# Reading an antibody interface with a DUF6894 family protein

The starting design is an antibody Fv modelled against a DUF6894 family protein from Hyphomicrobiales.

Starting design: VH: EVQLVESGGGLVQPGGSLRLSCAASGYTFTDHDINWVRQAPGKGLEWVGWINPYNGATTYAADFKRRFTFSLDTSKSTAYLQMNSLRAEDTAVYYCAKPGELLLRFSNALHVWGQGTLVTVSS VL: DIQLTQSPSSLSASVGDRVTITCSASQDISFFLNWYQQKPGKAPKVLIYFASRLQSGVPSRFSGSGSGTDFTLTISSLQPEDFATYYCQQGYSSVYTFGQGTKVEIK

Target: MPRYYFNLVRSGEILPDSEGVDAPDDAAARRAAGDVIEEFRTLLSSQEREWEGWQLEIVDETGRVVAIIPLPKDCS

All structures and outcomes here are computed predictions, not laboratory measurements. Antibody residues are marked HC (heavy chain) or LC (light chain), and unmarked residues belong to the target. Numbering runs sequentially along each chain.

CDR-H1 and CDR-H2 sit against a polar target loop around Ser18 and Glu19, also reaching Arg3. CDR-H3 forms a salt bridge to Asp17 and lays hydrophobic side chains across strand residues Phe6 and Leu8 and the helix bearing Val36, Glu39 and Phe40. The light chain extends the footprint over Leu15, Trp51 and Trp54. This design is our first lead, and each trial modifies the current lead and is compared with it.

## Trial 1

Four HC substitutions come together: p.His32Tyr, p.Asp33Ser, p.Arg105Leu and p.Phe106Val. HC His32 and HC Asp33 hydrogen-bond to the Ser18–Glu19 loop, HC Arg105 engages Asp17 and the Gly20 backbone, and HC Phe106 rests on Phe6, Leu8, Val36 and Phe40.

The variant ranks far lower and is dropped. It has no reliable pose to inspect, and with polar and hydrophobic contacts altered at once, no single substitution can be blamed.

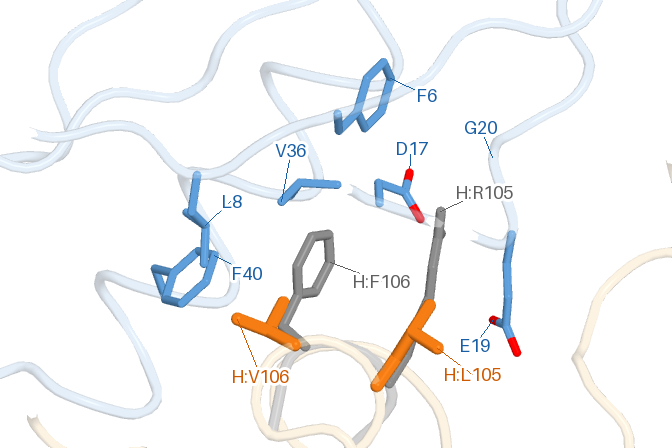
HC p.Phe106Val and HC p.Arg105Leu overlaid on the earlier pose, with old side chains gray, new ones orange, and target residues including Phe6, Asp17 and Phe40 blue. In every panel, a dashed line is a polar contact in that particular model; the discussion ignores those that don't recur across predictions.

## Trial 2

HC p.Asp33Val replaces a CDR-H1 aspartate that hydrogen-bonds to Ser18 and makes a backbone hydrogen bond with Glu19, while lying close to that glutamate's negative charge.

The substitution is predicted to be harmless but no improvement, so the lead stands. Valine keeps the backbone bond and packing with Glu19 but loses the Ser18 bond. Relief from charge repulsion may roughly offset that loss.

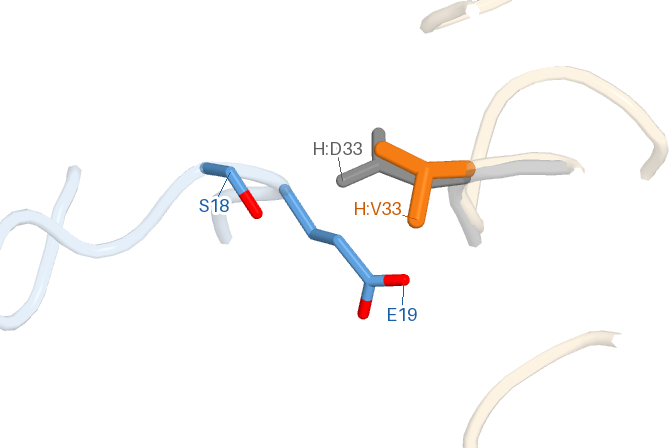
HC p.Asp33Val beside target Ser18 and Glu19.

## Trial 3

HC p.Asp33Tyr puts an aromatic ring in place of the same aspartate next to Ser18 and Glu19.

This design ranks far lower and is set aside. The complex cannot be modelled with confidence, so the new contacts are unknown. Since valine is tolerated, a reasonable inference is that tyrosine is too large for the site.

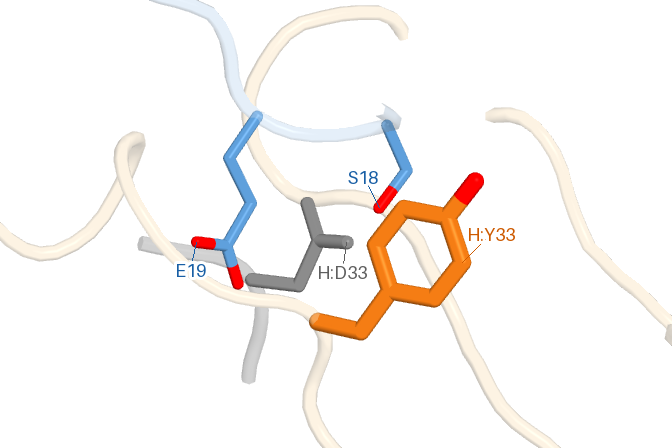
HC p.Asp33Tyr with target Ser18 and Glu19.

## Trial 4

LC p.Phe31Met changes a CDR-L1 phenylalanine that leans against Glu50.

The variant ranks higher and becomes the current lead. Methionine contacts Gln47 and Trp51 as well as Glu50. Elsewhere, LC Phe50 gains a backbone hydrogen bond with Gln47, and LC Tyr92 a hydrogen bond to Arg10. A flexible chain probably follows this helical surface better than a rigid ring.

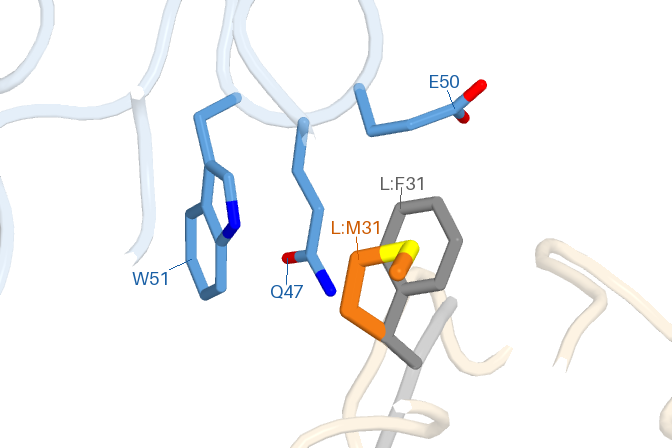
LC p.Phe31Met among target Gln47, Glu50 and Trp51.

## Trial 5

HC p.His32Tyr now appears alone. The CDR-H1 histidine lies against Glu19 and hydrogen-bonds to it.

The substitution is predicted to be very harmful and is not kept. No trustworthy pose emerges. Tyrosine can also donate a hydrogen bond, but its greater length may not fit here. This substitution could be enough to explain trial 1, though that does not clear the others made there.

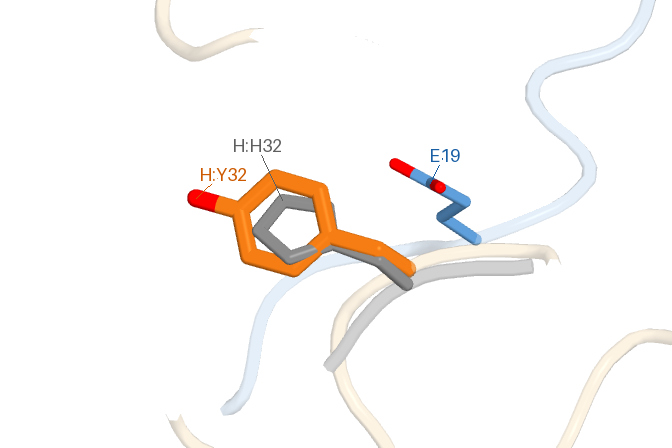
HC p.His32Tyr overlaid on the earlier pose, next to target Glu19.

## Trial 6

HC p.Asp33Asn swaps acid for amide at the position that bonds to Ser18 and sits against Glu19.

The design ranks higher and takes over as the current lead. Asparagine preserves the local hydrogen bonds and packing without the like-charge pairing, although the LC Tyr92 bond to Arg10 disappears. Compare valine, which removes the charge but gives up Ser18: the site seems to prefer a compact, neutral side chain that still hydrogen-bonds.

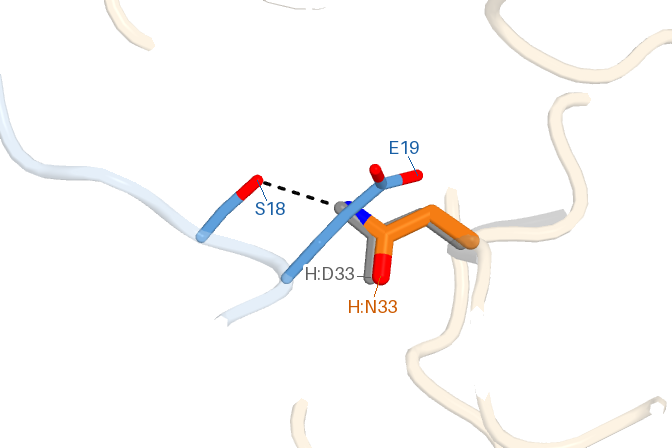
HC p.Asp33Asn beside target Ser18 and Glu19.

## Trial 7

HC p.Pro99Asn replaces a CDR-H3 proline that rests against Glu19.

The result ranks lower, so proline stays. Asparagine only grazes Glu19, and LC Phe50 loses contact with Phe40, while HC Phe106 gains Leu56. The short polar side chain may supply less packing surface than the proline ring.

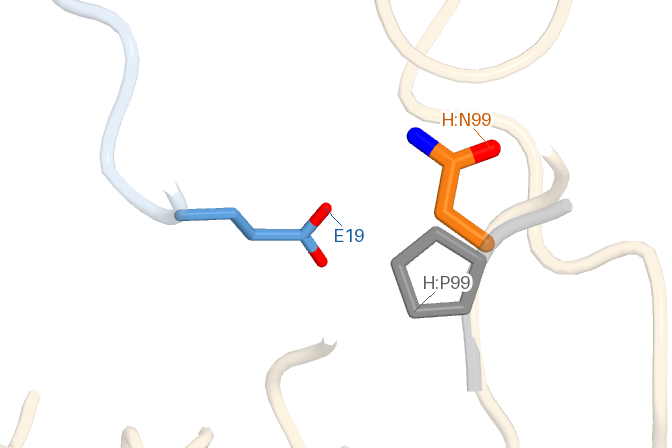
HC p.Pro99Asn near target Glu19.

## Trial 8

LC p.Ser52Gly removes the side chain of a CDR-L2 serine that hydrogen-bonds to Gln47.

The ranking is essentially unchanged, and the current lead is retained. Glycine makes no lasting target contact. The serine's bond apparently contributes little, as is common when water can satisfy the same polar groups.

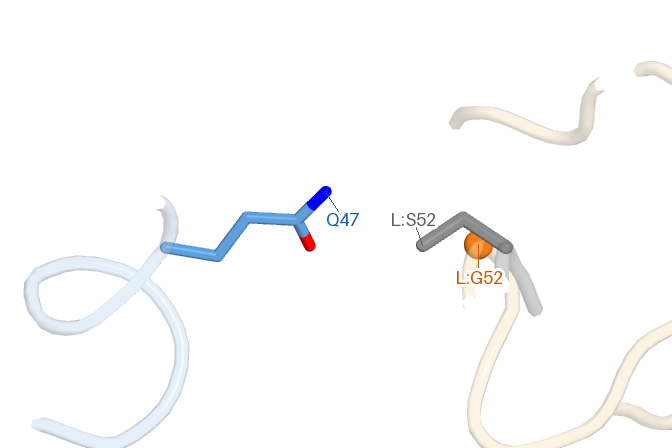
LC p.Ser52Gly near target Gln47.

## Trial 9

This trial combines HC p.Pro53Thr, p.Pro99Lys, p.Leu102Met and p.His111Asp. HC Pro99 contacts Glu19 and HC Leu102 contacts Glu39, whereas HC Pro53 and HC His111 have no consistent target partner.

Together they are predicted to be helpful, and all four enter the current lead. HC Met102 spreads along Asp35, Val36 and Glu39, HC Lys99 lies against Glu19, and HC Phe106 gains Leu56. The other two new residues still lack steady contacts.

Broader helix coverage is a plausible contributor. So is lysine, which keeps the packing that asparagine lost and brings positive charge near an acidic loop. Neither is tested alone, so the credit belongs to the set.

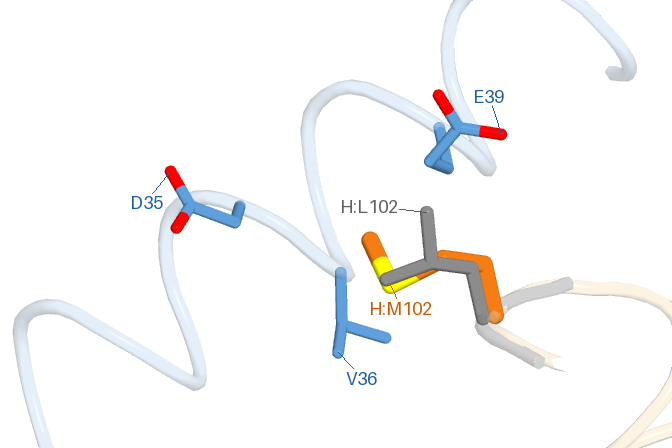
HC p.Leu102Met alongside target Asp35, Val36 and Glu39.

## Trial 10

HC p.Phe106Ala accompanies LC p.Asp28Asn, p.Ser30Gly and p.Arg53Gly. The phenylalanine nestles among Phe6, Leu8, Val36, Phe40 and Leu56. LC Arg53 hydrogen-bonds to Thr42 and contacts Leu43. LC Asp28 and LC Ser30 merely brush Arg10, with the serine also skimming Glu50 and Trp54.

The combination ranks far lower and is discarded. HC Ala106 only grazes Leu8, the altered LC positions make little or no contact, and LC Phe32 loses Trp54. Gains elsewhere, including a restored salt bridge between HC Asp31 and Arg3, do not compensate. Vacating the hydrophobic patch is the likeliest cause, though it is not isolated.

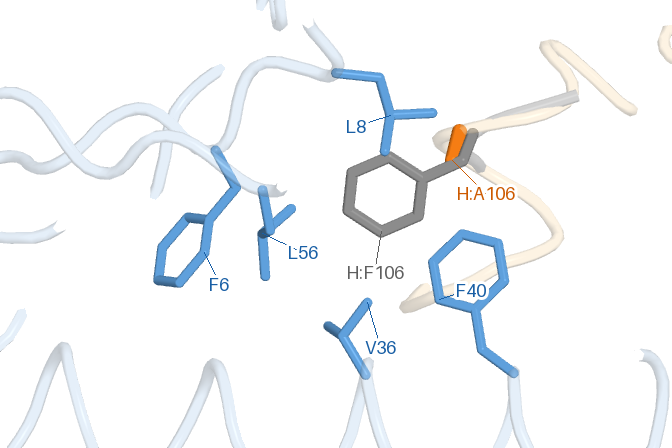
HC p.Phe106Ala with target Phe6, Leu8, Val36, Phe40 and Leu56.

## Trial 11

LC p.Arg53Val alters only the CDR-L2 arginine that engages Thr42 and Leu43.

It is predicted to be harmless, with no gain to carry forward. Valine contacts Leu44 instead, as do HC Leu103 and LC Phe50, and HC Leu103 gains a backbone bond with Glu39. Meanwhile HC Phe106 loses Phe40 and LC Phe50 loses Leu43. These exchanges seem to balance, suggesting that losing the arginine is not the main problem in trial 10.

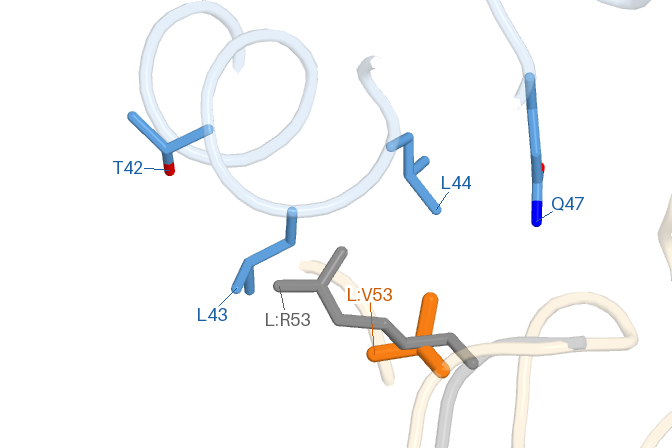
LC p.Arg53Val with target Thr42, Leu43, Leu44 and Gln47.

## Trial 12

LC p.Tyr92Val replaces a CDR-L3 tyrosine that covers Glu13 and Leu15 and hydrogen-bonds to the glutamate.

The substitution is predicted to be harmful, and tyrosine is kept. Valine still meets Leu15 but no longer engages Glu13, presumably because it lacks both the reach and the hydroxyl.

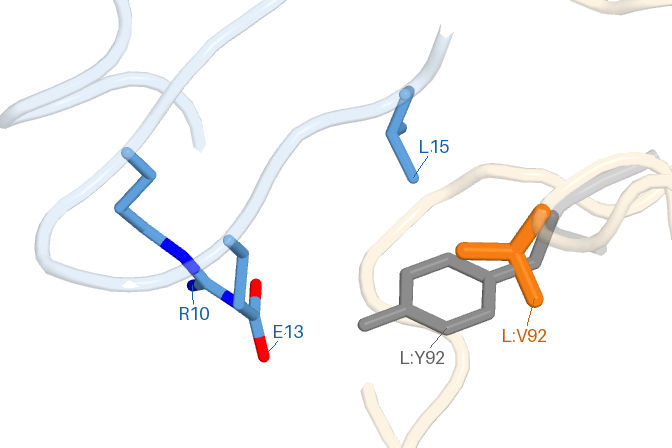
LC p.Tyr92Val near target Arg10, Glu13 and Leu15.

## Trial 13

LC p.Phe32Leu changes a CDR-L1 ring that sits among Leu8, Leu15, Trp51 and Trp54.

The variant ranks far below the current lead, which stands. Leucine makes only glancing contact with Leu15, the pose shifts, and LC Arg53 comes away from Leu43. Hydrophobicity alone appears insufficient here: the broad, flat ring probably spans the patch and helps seat the antibody.

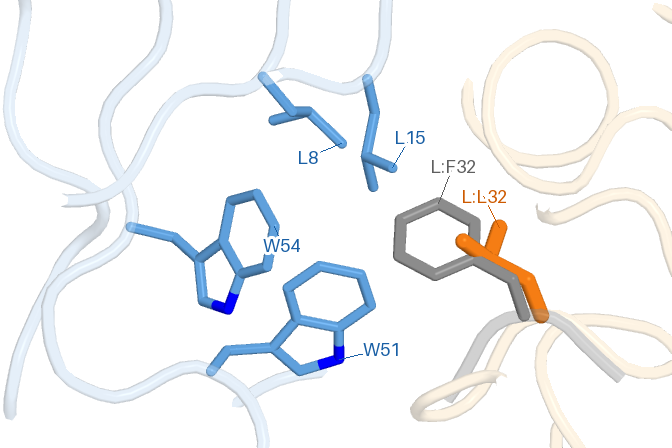
LC p.Phe32Leu with target Leu8, Leu15, Trp51 and Trp54.

## Trial 14

HC p.His32Tyr, p.Asn33Ala and p.Phe106Leu join LC p.Arg53Thr. The histidine and asparagine hold the Ser18–Glu19 loop, the phenylalanine fills the patch around Phe6 and Phe40, and the arginine meets Thr42 and Leu43.

This set is predicted to be very harmful and is dropped. HC Tyr32 scarcely reaches Glu19, HC Ala33 lacks the Ser18 bond, HC Leu106 contacts only Leu8 and Asp17, and LC Thr53 skims Leu43 and Gln47. HC Arg105 also loses its Gly20 bond. HC Lys99 gains a hydrogen bond to Ser18 and a salt bridge to Glu19, without rescuing the design. Trial 5 makes the tyrosine a strong suspect, and reduced hydrophobic packing may add to the cost.

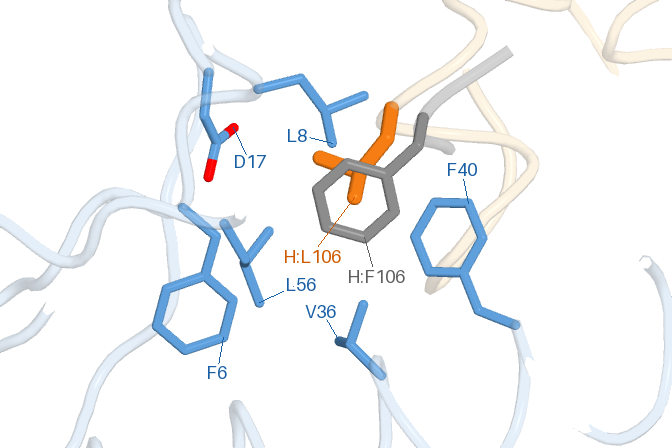
HC p.Phe106Leu with target Phe6, Leu8, Asp17, Val36, Phe40 and Leu56.

## Trial 15

HC p.Asp31Glu lengthens an acidic CDR-H1 side chain that lies near the similarly charged Asp22.

The two designs rank about equally, so aspartate remains. Glutamate no longer sits close to Asp22 but only brushes Arg3, Glu19 and Gly20, while HC Arg105 adds packing against Gly20. These small adjustments seem to have little net effect.

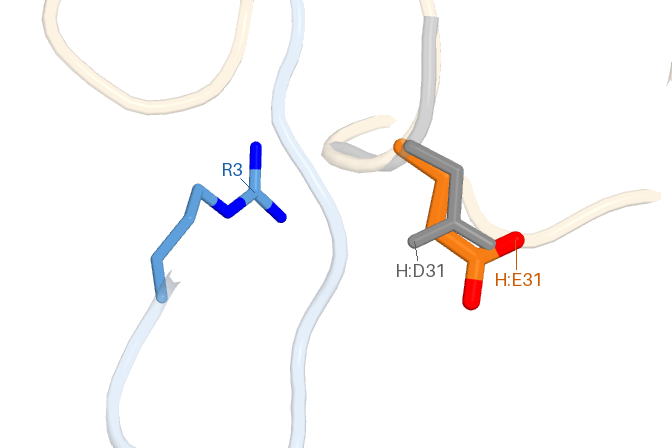
HC p.Asp31Glu near target Arg3.

## Trial 16

HC p.Asp31Arg, p.Asn52Thr and p.Leu103His arrive with LC p.Asp28Gln. HC Asp31 neighbours Asp22, HC Asn52 hydrogen-bonds to the Ser18 backbone, HC Leu103 lies across Glu39, Phe40 and Leu43, and LC Asp28 grazes Arg10.

The variant ranks far lower, leaving the current lead in place. Without a dependable pose, contacts cannot explain the drop. A polar histidine against the helix or a lost bond to Ser18 might contribute, but neither is tested separately.

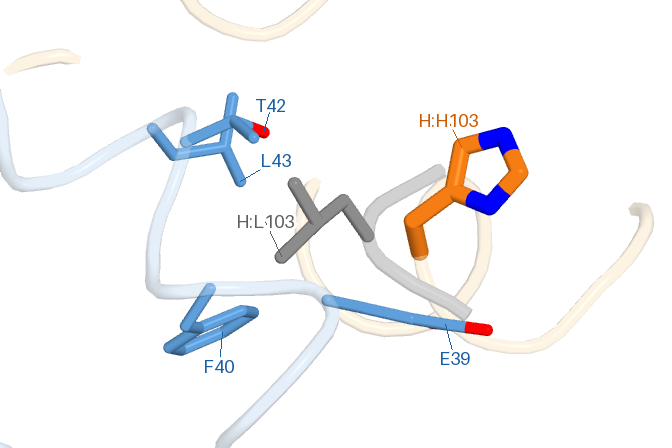
HC p.Leu103His with target Glu39, Phe40, Thr42 and Leu43.

## The final design and what the target wants

The best design is the lead from trial 9, which ranks far higher than the start and has a confidently predicted interface. It carries LC p.Phe31Met together with HC p.Asp33Asn, p.Pro53Thr, p.Pro99Lys, p.Leu102Met and p.His111Asp.

Final design: VH: EVQLVESGGGLVQPGGSLRLSCAASGYTFTDHNINWVRQAPGKGLEWVGWINTYNGATTYAADFKRRFTFSLDTSKSTAYLQMNSLRAEDTAVYYCAKKGEMLLRFSNALDVWGQGTLVTVSS VL: DIQLTQSPSSLSASVGDRVTITCSASQDISMFLNWYQQKPGKAPKVLIYFASRLQSGVPSRFSGSGSGTDFTLTISSLQPEDFATYYCQQGYSSVYTFGQGTKVEIK

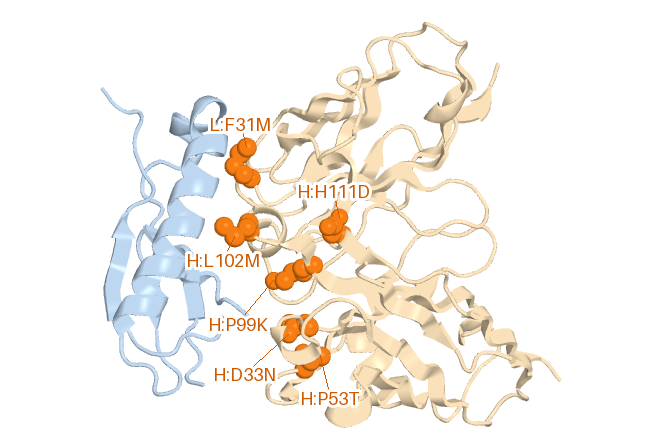
The final complex, with the target pale blue, the antibody pale orange, and side chains that differ from the start as orange spheres.

On the target's hydrophobic face, the predictions favor aromatic anchors. LC Phe32 against Leu8, Leu15, Trp51 and Trp54 has direct support. HC Phe106 against Phe6, Leu8, Val36, Phe40 and Leu56 looks similarly important, although it is only ever changed in combination. Around these, the predictions favor flexible methionine at LC 31, possibly also at HC 102, and a tyrosine at LC 92 that reaches Glu13.

At the acidic loop, they favor closely fitting polar partners: histidine at HC 32, neutral asparagine at HC 33, and a residue at HC 99 that maintains packing against Glu19. The final design also retains the HC Arg105 salt bridge to Asp17, whose value is not isolated. HC 31, LC 52 and LC 53 each tolerate the single substitution tried.

The predictions argue against shrinking the aromatic contacts, placing bulky tyrosine at HC 32 or HC 33, and leaving a negative charge at HC 33 beside Glu19 when an amide can make the same hydrogen bonds.